The target was a bacterial transferase hexapeptide (six repeats) protein.

Target sequence: MISPPLNGACVGSVKIGRNVFINCNLLAMARGGITIEDNAMIAANVQLISNNHDPYDLCTLTCKPVLIREYAWVGAGATILPGVCIGRHAIVGAGSVVTKDVPDYAVAVGNPAKVIKMFDKEKFQED

Starting binder sequence: FKIRTYIDGKYEELYLEEVKSDELDLTESDIGKEYKFTDKNGNIFILKVFDLDGEYAIKFYKQ

Co-folded model of the target and the binder:
């Protein structure tokens, strides 16, 4: 098991795809990598956090990428924690704190966010 | 490069003309830069890239 190195071993990256919607006051902590895929929507005051500190060694930075899949919608004021993937056509409710992956076509809300609904993927037009 | 945003009750397109790609790929080489997005009406948004004590971050805000 390789421990994360001290002080910024993570390289840091932000990738933003085509036709992405981004509203005001996005803050992305990007040492672990942030990817926002085509047609995703990021509402106002969203925080995307791809790095943290090891609770057993606060001098060690831990990095896990954040991935916002195609057509995902991240509601205003939501916070996405390290290593989380927001699935295709998924919705994160406003003000939510997302600690675990949200499946494709799911709606997740709350702190910590929980899936409360699944859409029927057959009803999306993806052409 | 372009993105969409919401300005004064309307959806608008914001353009970053210095990037010709359909996608934006920022790395640590972009630390210290500010990218100026503009719409057709002259509204300006800034994407700022910074590293403060190991906190590689971006902020996106209206100027």
């Amino acid at each position: 098991m390789i421990s994360p190195p001290l002080n910024g071993a993570c390289v840091g990256s932000v990738k933003i795809g085509r036709n992405v919607f981004i509203n005001c006051n996005l803050l992305a902590m990007a040492r672990g990598g942030i990817t926002i895929e085509d047609n995703a929507m990021i509402a106002a005051n969203v925080q995307l956090i791809s790095n943290n500190h090891d609770p057993y060694d606060l001098c060690t930075l831990t990095c896990k990428p954040v991935l916002i899949r195609e057509y995902a919608w991240v509601g205003a004021g939501a916070t996405i924690l390290p290593g989380v993937c927001i699935g295709r056509h998924a919705i994160v409710g406003a003000g939510s704190v997302v600690t675990k992956d949200v499946p494709d076509y799911a709606v997740a809300v709350g702190n910590p966010a929980k899936v409360i609904k699944m859409f029927d993927k057959e009803k999306f037009q993806e052409d | 490069f372009k993105i969409r945003t919401y300005i004064d009750g309307k959806y608008e397109e914001l353009y970053l003309e210095e990037v010709k790609s359909d996608e934006l790929d920022l790395t640590e080489s972009d630390i210290g830069k500010e990218y100026k997005f503009t719409d057709k009406n002259g509204n300006i948004f800034i994407l700022k890239v910074f590293d403060l004590d190991g906190e590689y971050a971006i902020k996106f805000y209206k100027q």

All structures and outcomes described here were computed, and none was measured experimentally.

## Step 1: K59Y

The K59Y substitution boosted predicted affinity over the starting design. Lys59, in the binder's sixth strand, had rested against target Leu27. Tyrosine kept that contact, reached Asn25 and Leu26, and hydrogen-bonded to Asn25. A ring with a polar tip probably suited this mixed surface, and the variant became the reference.

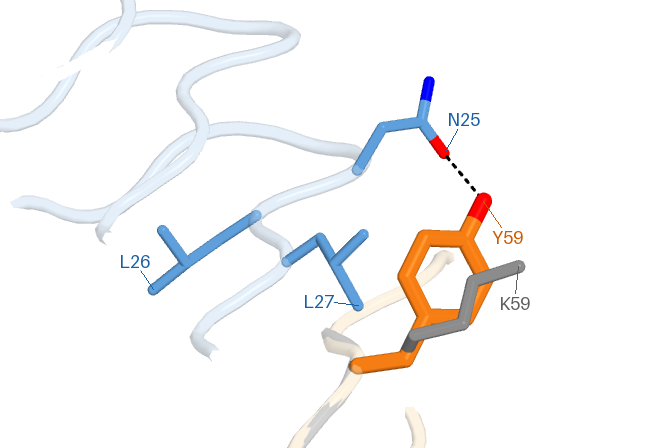
K59Y beside target Asn25, Leu26 and Leu27, with the old side chain gray, the new one orange and target residues blue. These views use one predicted model apiece and draw its polar contacts as dashes; the discussion ignores those that don't recur across predictions.

## Step 2: E23K + F45Y

For E23K + F45Y, computed affinity declined from the reference. Lysine in the binder's loop lost Glu23's salt bridge to target Arg18, although it removed a negative charge near target Asp38. In the fifth strand, tyrosine did not maintain Phe45's contact with target Cys24. Either loss could have been responsible, and both substitutions were dropped.

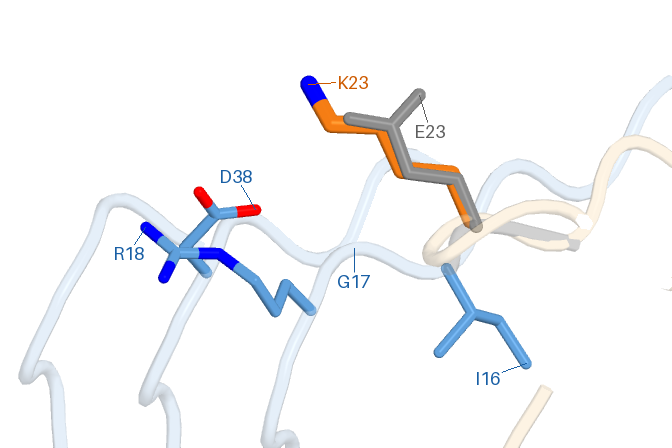
E23K near target Ile16, Gly17, Arg18 and Asp38.

## Step 3: L26A

The modelled interface with L26A was much worse than the reference's. In the binder's third strand, alanine retained the backbone hydrogen bond to target Val14 but lost leucine's packing against it. Binder Glu55 and Ala57 also lost contact with target Met29, suggesting that the larger side chain helped seat the binder. Leucine stayed.

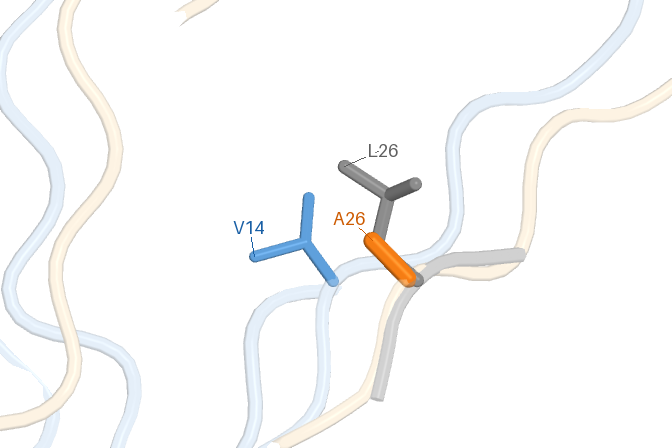
L26A beside target Val14.

## Step 4: L24V + I58M

The L24V + I58M pair compromised predicted affinity and was discarded. Valine, in the binder's third strand, preserved the packing and backbone bond with target Ile16. Methionine, in the sixth, kept isoleucine's contacts with target Val14 and Ala28 and added Leu26. These contacts did not explain the decline.

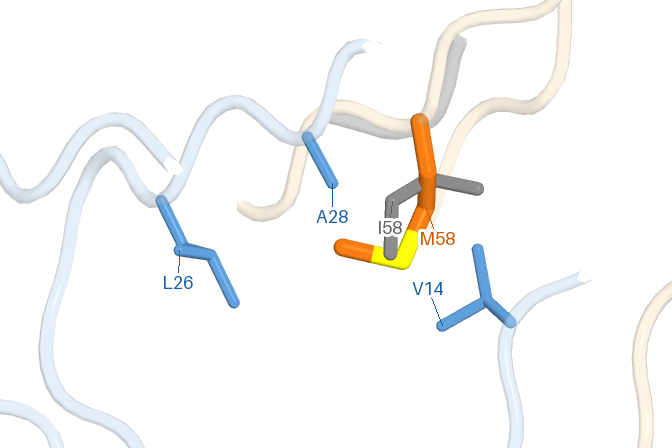
I58M among target Val14, Leu26 and Ala28.

## Step 5: D25A + E28D

With D25A + E28D, expected affinity hardly departed from the reference, which was retained. Binder Asp25 had lain against target Lys15, whereas alanine only grazed Lys15 and Val14. In the following loop, aspartate kept Glu28's salt bridge to target Arg31 but no longer reached Val11. The diminished contacts appeared dispensable.

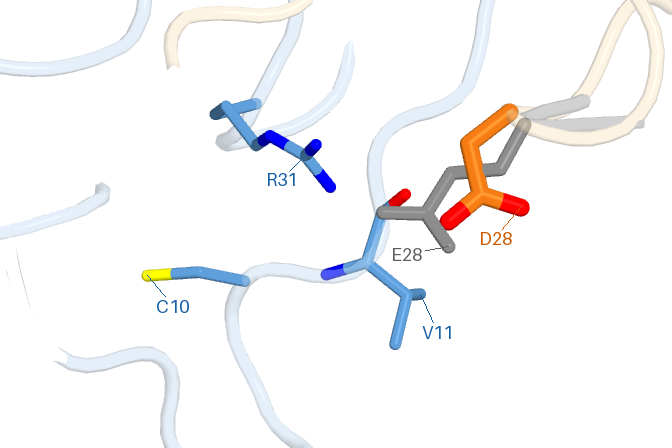
E28D near target Cys10, Val11 and Arg31.

## Step 6: R4V + Y56Q

The modelled interface for R4V + Y56Q was likely worse than the reference's. Valine kept the first strand's backbone bonds to target Val20 and Ile22, and touched Phe21, but lost arginine's contact with Asn19. In the sixth strand, glutamine hydrogen-bonded to target Gly12 but gave up tyrosine's packing on Ser13, Ala30 and Arg31. Binder Glu28's salt bridge to target Arg31 also disappeared. Reduced coverage at either site may have mattered, and neither substitution was kept.

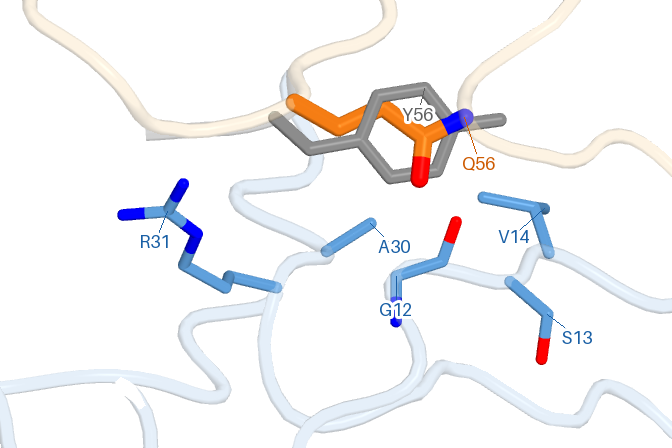
Y56Q near target Gly12, Ser13, Val14, Ala30 and Arg31.

## Step 7: Y11D + D53M

The Y11D + D53M pair left predicted affinity about the same and was not adopted. In the binder's second strand, aspartate touched target Phe21 as tyrosine had. Loop residue Asp53 had only brushed target Ile2, and methionine found no lasting partner. Neither original side chain seemed essential.

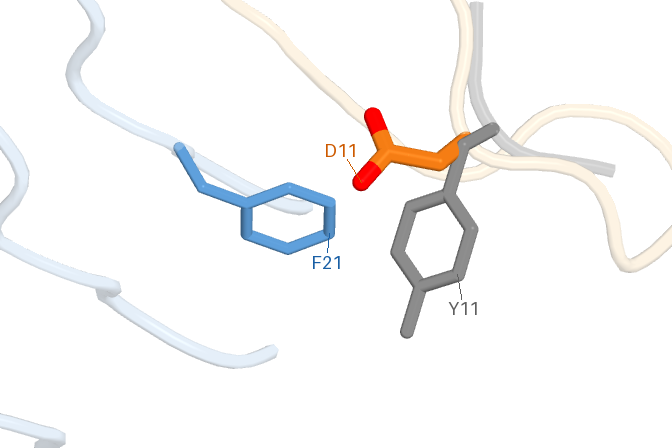
Y11D beside target Phe21.

## Step 8: I3L + Y56M

Computed affinity for I3L + Y56M improved on the reference. Leucine, in the binder's first strand, added target Val20 to the existing contact with Ile22. Methionine kept tyrosine's contacts with target Gly12, Ser13 and Ala30 but not Arg31, while binder Glu28 gained packing and a hydrogen bond to Gly12's backbone. A closer fit at either site was plausible, so the credit could not be divided. Both entered the reference.

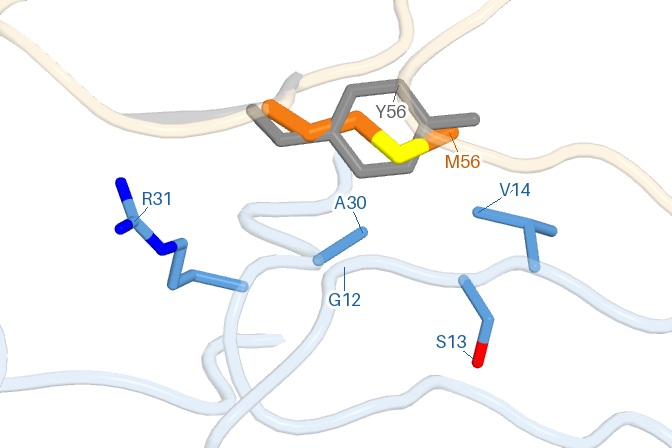
Y56M near target Gly12, Ser13, Val14, Ala30 and Arg31.

## Step 9: E23P

The modelled interface with E23P fell far below the reference's. Binder Glu23 had lain against target Gly17 and Arg18, whereas proline only skimmed Ile16 and Gly17. Like lysine earlier, it lost Arg18, suggesting that an acidic side chain suited this site. Proline's rigidity may also have distorted the loop. Glutamate remained.

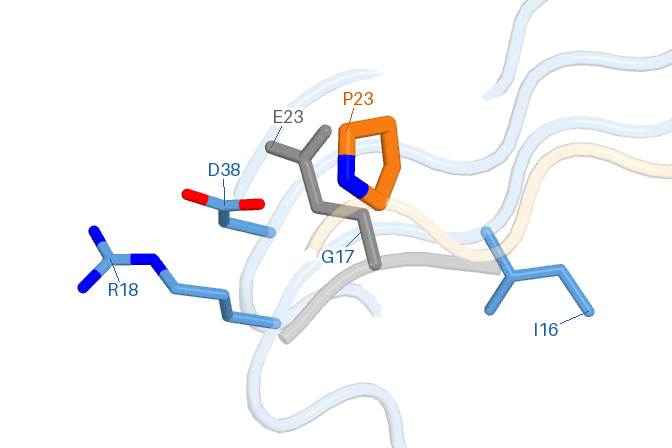
E23P near target Ile16, Gly17, Arg18 and Asp38.

## Step 10: T27Q

The T27Q substitution had little effect on predicted affinity and was set aside. Thr27, in a binder loop, had just reached target Gly12, and glutamine added only a glancing contact with Ser13. The position appeared peripheral.

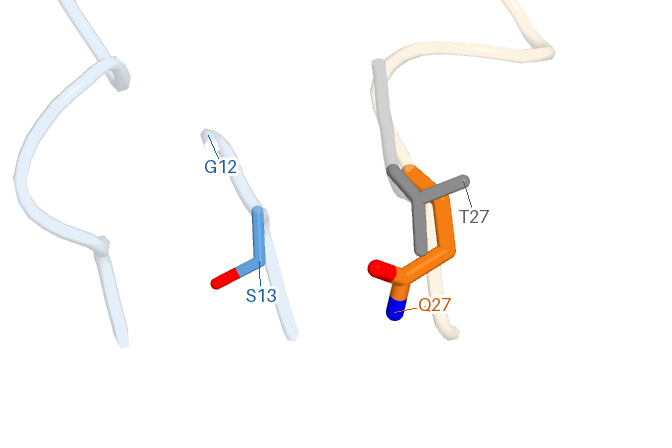
T27Q near target Gly12 and Ser13.

## Step 11: L26Y

For L26Y, expected affinity declined sharply from the reference. Binder Leu26 had fitted against target Val14, but the tyrosine variant could not be placed reliably, so its contacts were unknown. Together with the alanine result, this suggested a need for a medium-sized nonpolar side chain. Leucine was kept.

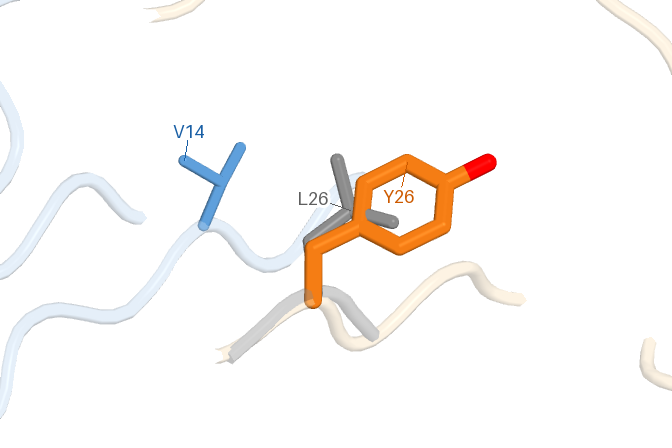
L26Y at the site facing target Val14.

## Step 12: Y11F

The modelled interface for Y11F was likely equal to the reference's. Removing the binder tyrosine's hydroxyl preserved the contact with target Phe21. As with aspartate, the position seemed undemanding, and Tyr11 stayed.

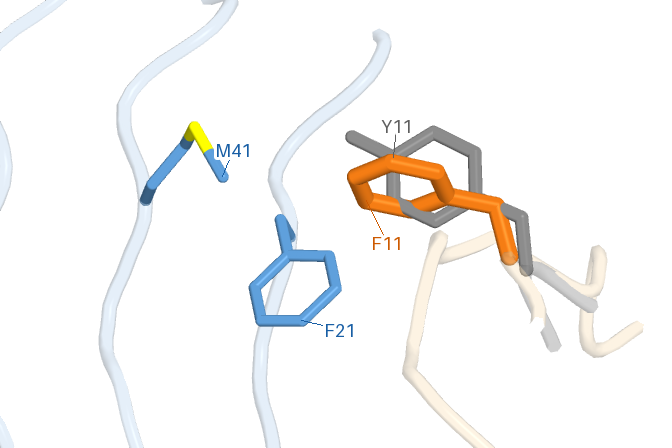
Y11F near target Phe21 and Met41.

## Step 13: T5V

The T5V substitution weakened predicted binding and was dropped. Thr5, in the binder's first strand, had hydrogen-bonded to the backbone of target Ile22. Valine, similar in shape but lacking a hydroxyl, rested against target Asn23 instead. The missing bond was the probable cause.

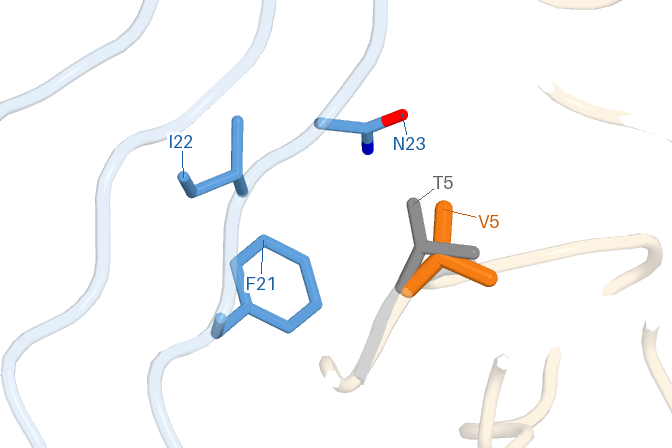
T5V beside target Phe21, Ile22 and Asn23.

## Step 14: I58Q

With I58Q, computed affinity fell steeply from the reference. Glutamine retained the contacts with target Val14 and Ala28 but placed a polar amide against them. Binder Glu28 also lost target Gly12, and binder Met56 lost target Ser13. Since methionine had appeared in a weaker variant too, isoleucine's branched shape may have mattered alongside its hydrophobicity. Ile58 remained.

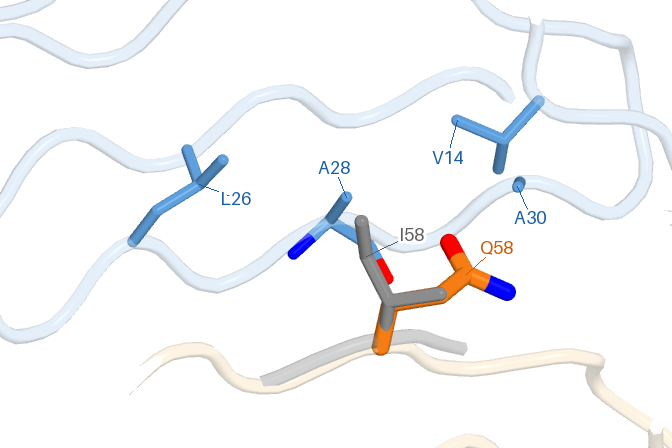
I58Q among target Val14, Leu26, Ala28 and Ala30.

## Step 15: M56F

The modelled interface for M56F roughly matched the reference's. Phenylalanine kept methionine's contacts and added target Arg31, while binder Glu28 lost its hold on target Gly12. These changes may have offset each other, and Met56 was retained.

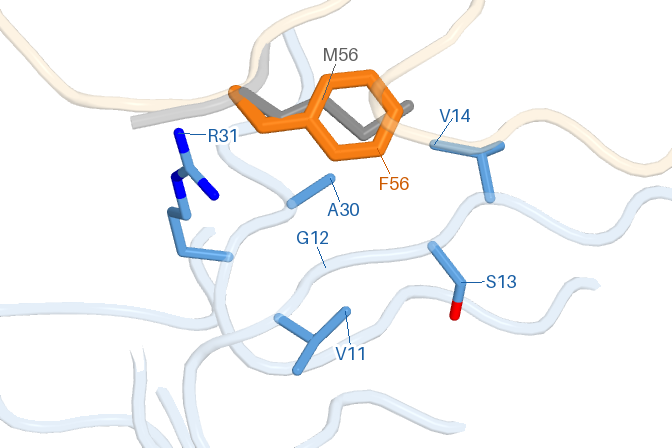
M56F near target Val11, Gly12, Ser13, Val14, Ala30 and Arg31.

## Step 16: F1I + Y59P

The F1I + Y59P pair severely compromised predicted affinity and was discarded. Binder Phe1 had touched target Ile16, and binder Tyr59 had covered target Asn25 to Leu27, but the variant yielded no dependable bound arrangement. Proline lacks a backbone amide hydrogen and may have disrupted the sixth strand, although a contribution from F1I could not be excluded.

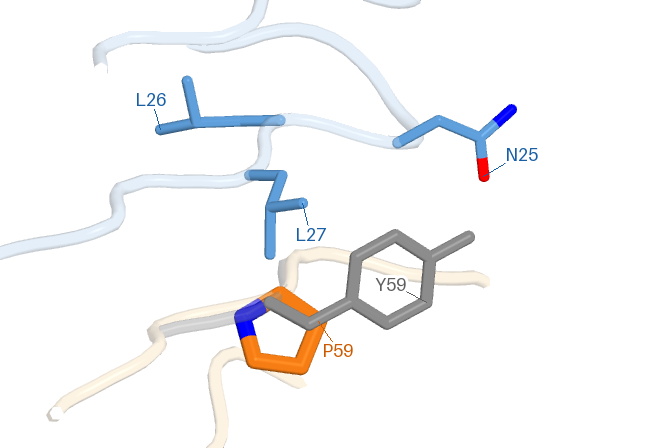
Y59P at the site facing target Asn25, Leu26 and Leu27.

## Step 17: Y6S

Expected affinity for Y6S improved on the reference, and the substitution was kept. In the binder's first strand, both tyrosine and serine touched target Phe21, so the contacts did not explain the gain. The smaller side chain may have eased crowding.

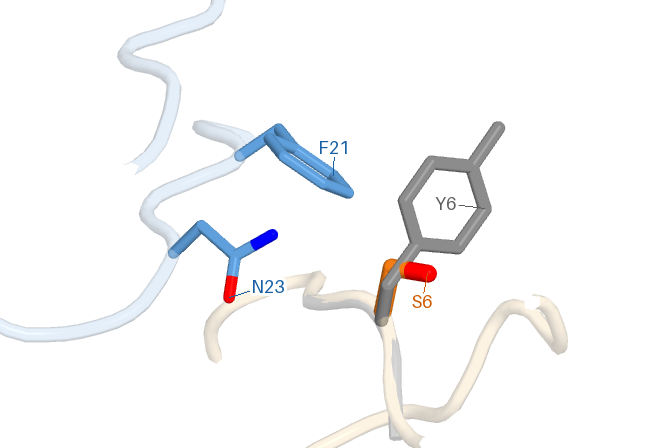
Y6S near target Phe21 and Asn23.

## The resulting design

The best design carried I3L + Y6S + Y56M + K59Y. It was predicted to bind far better than the starting design, with a confidently modelled interface.

Final binder sequence: FKLRTSIDGKYEELYLEEVKSDELDLTESDIGKEYKFTDKNGNIFILKVFDLDGEMAIYFYKQ

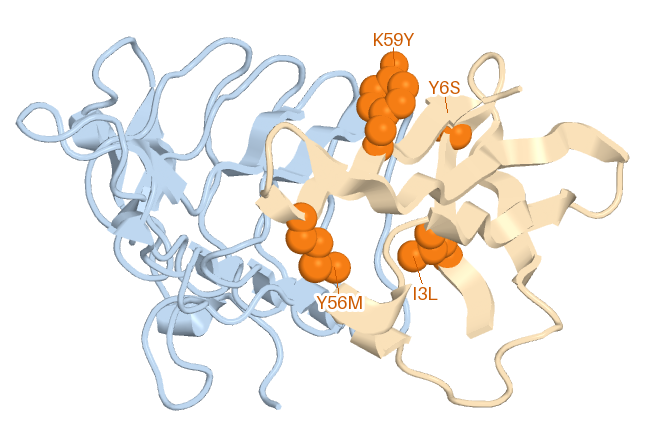
The final complex, with the target pale blue, the binder pale orange and side chains that differ from the start as orange spheres.

## What the target wanted

The predictions favored three binder strands making backbone hydrogen bonds to the target: Arg4 to Val20 and Ile22; Leu24 and Leu26 to Ile16 and Val14; and Met56, Ile58 and Phe60 to the stretch from Asn25 to Ala30.

Among binder side chains, they favored nonpolar Leu26 and Ile58 against target Val14, Thr5's hydroxyl at the backbone of target Ile22, and Tyr59 across target Asn25 to Leu27. Serine was preferred to tyrosine at binder position 6, and glutamate at 23 appeared to suit target Arg18. Methionine and phenylalanine served similarly at 56, while leucine at 3 was supported only in combination. Positions 11, 25, 27, 28 and 53 tolerated the substitutions tried.

The predictions argued against alanine or tyrosine at binder position 26, glutamine at 58, valine at 5, and proline at 23 or, less certainly, 59.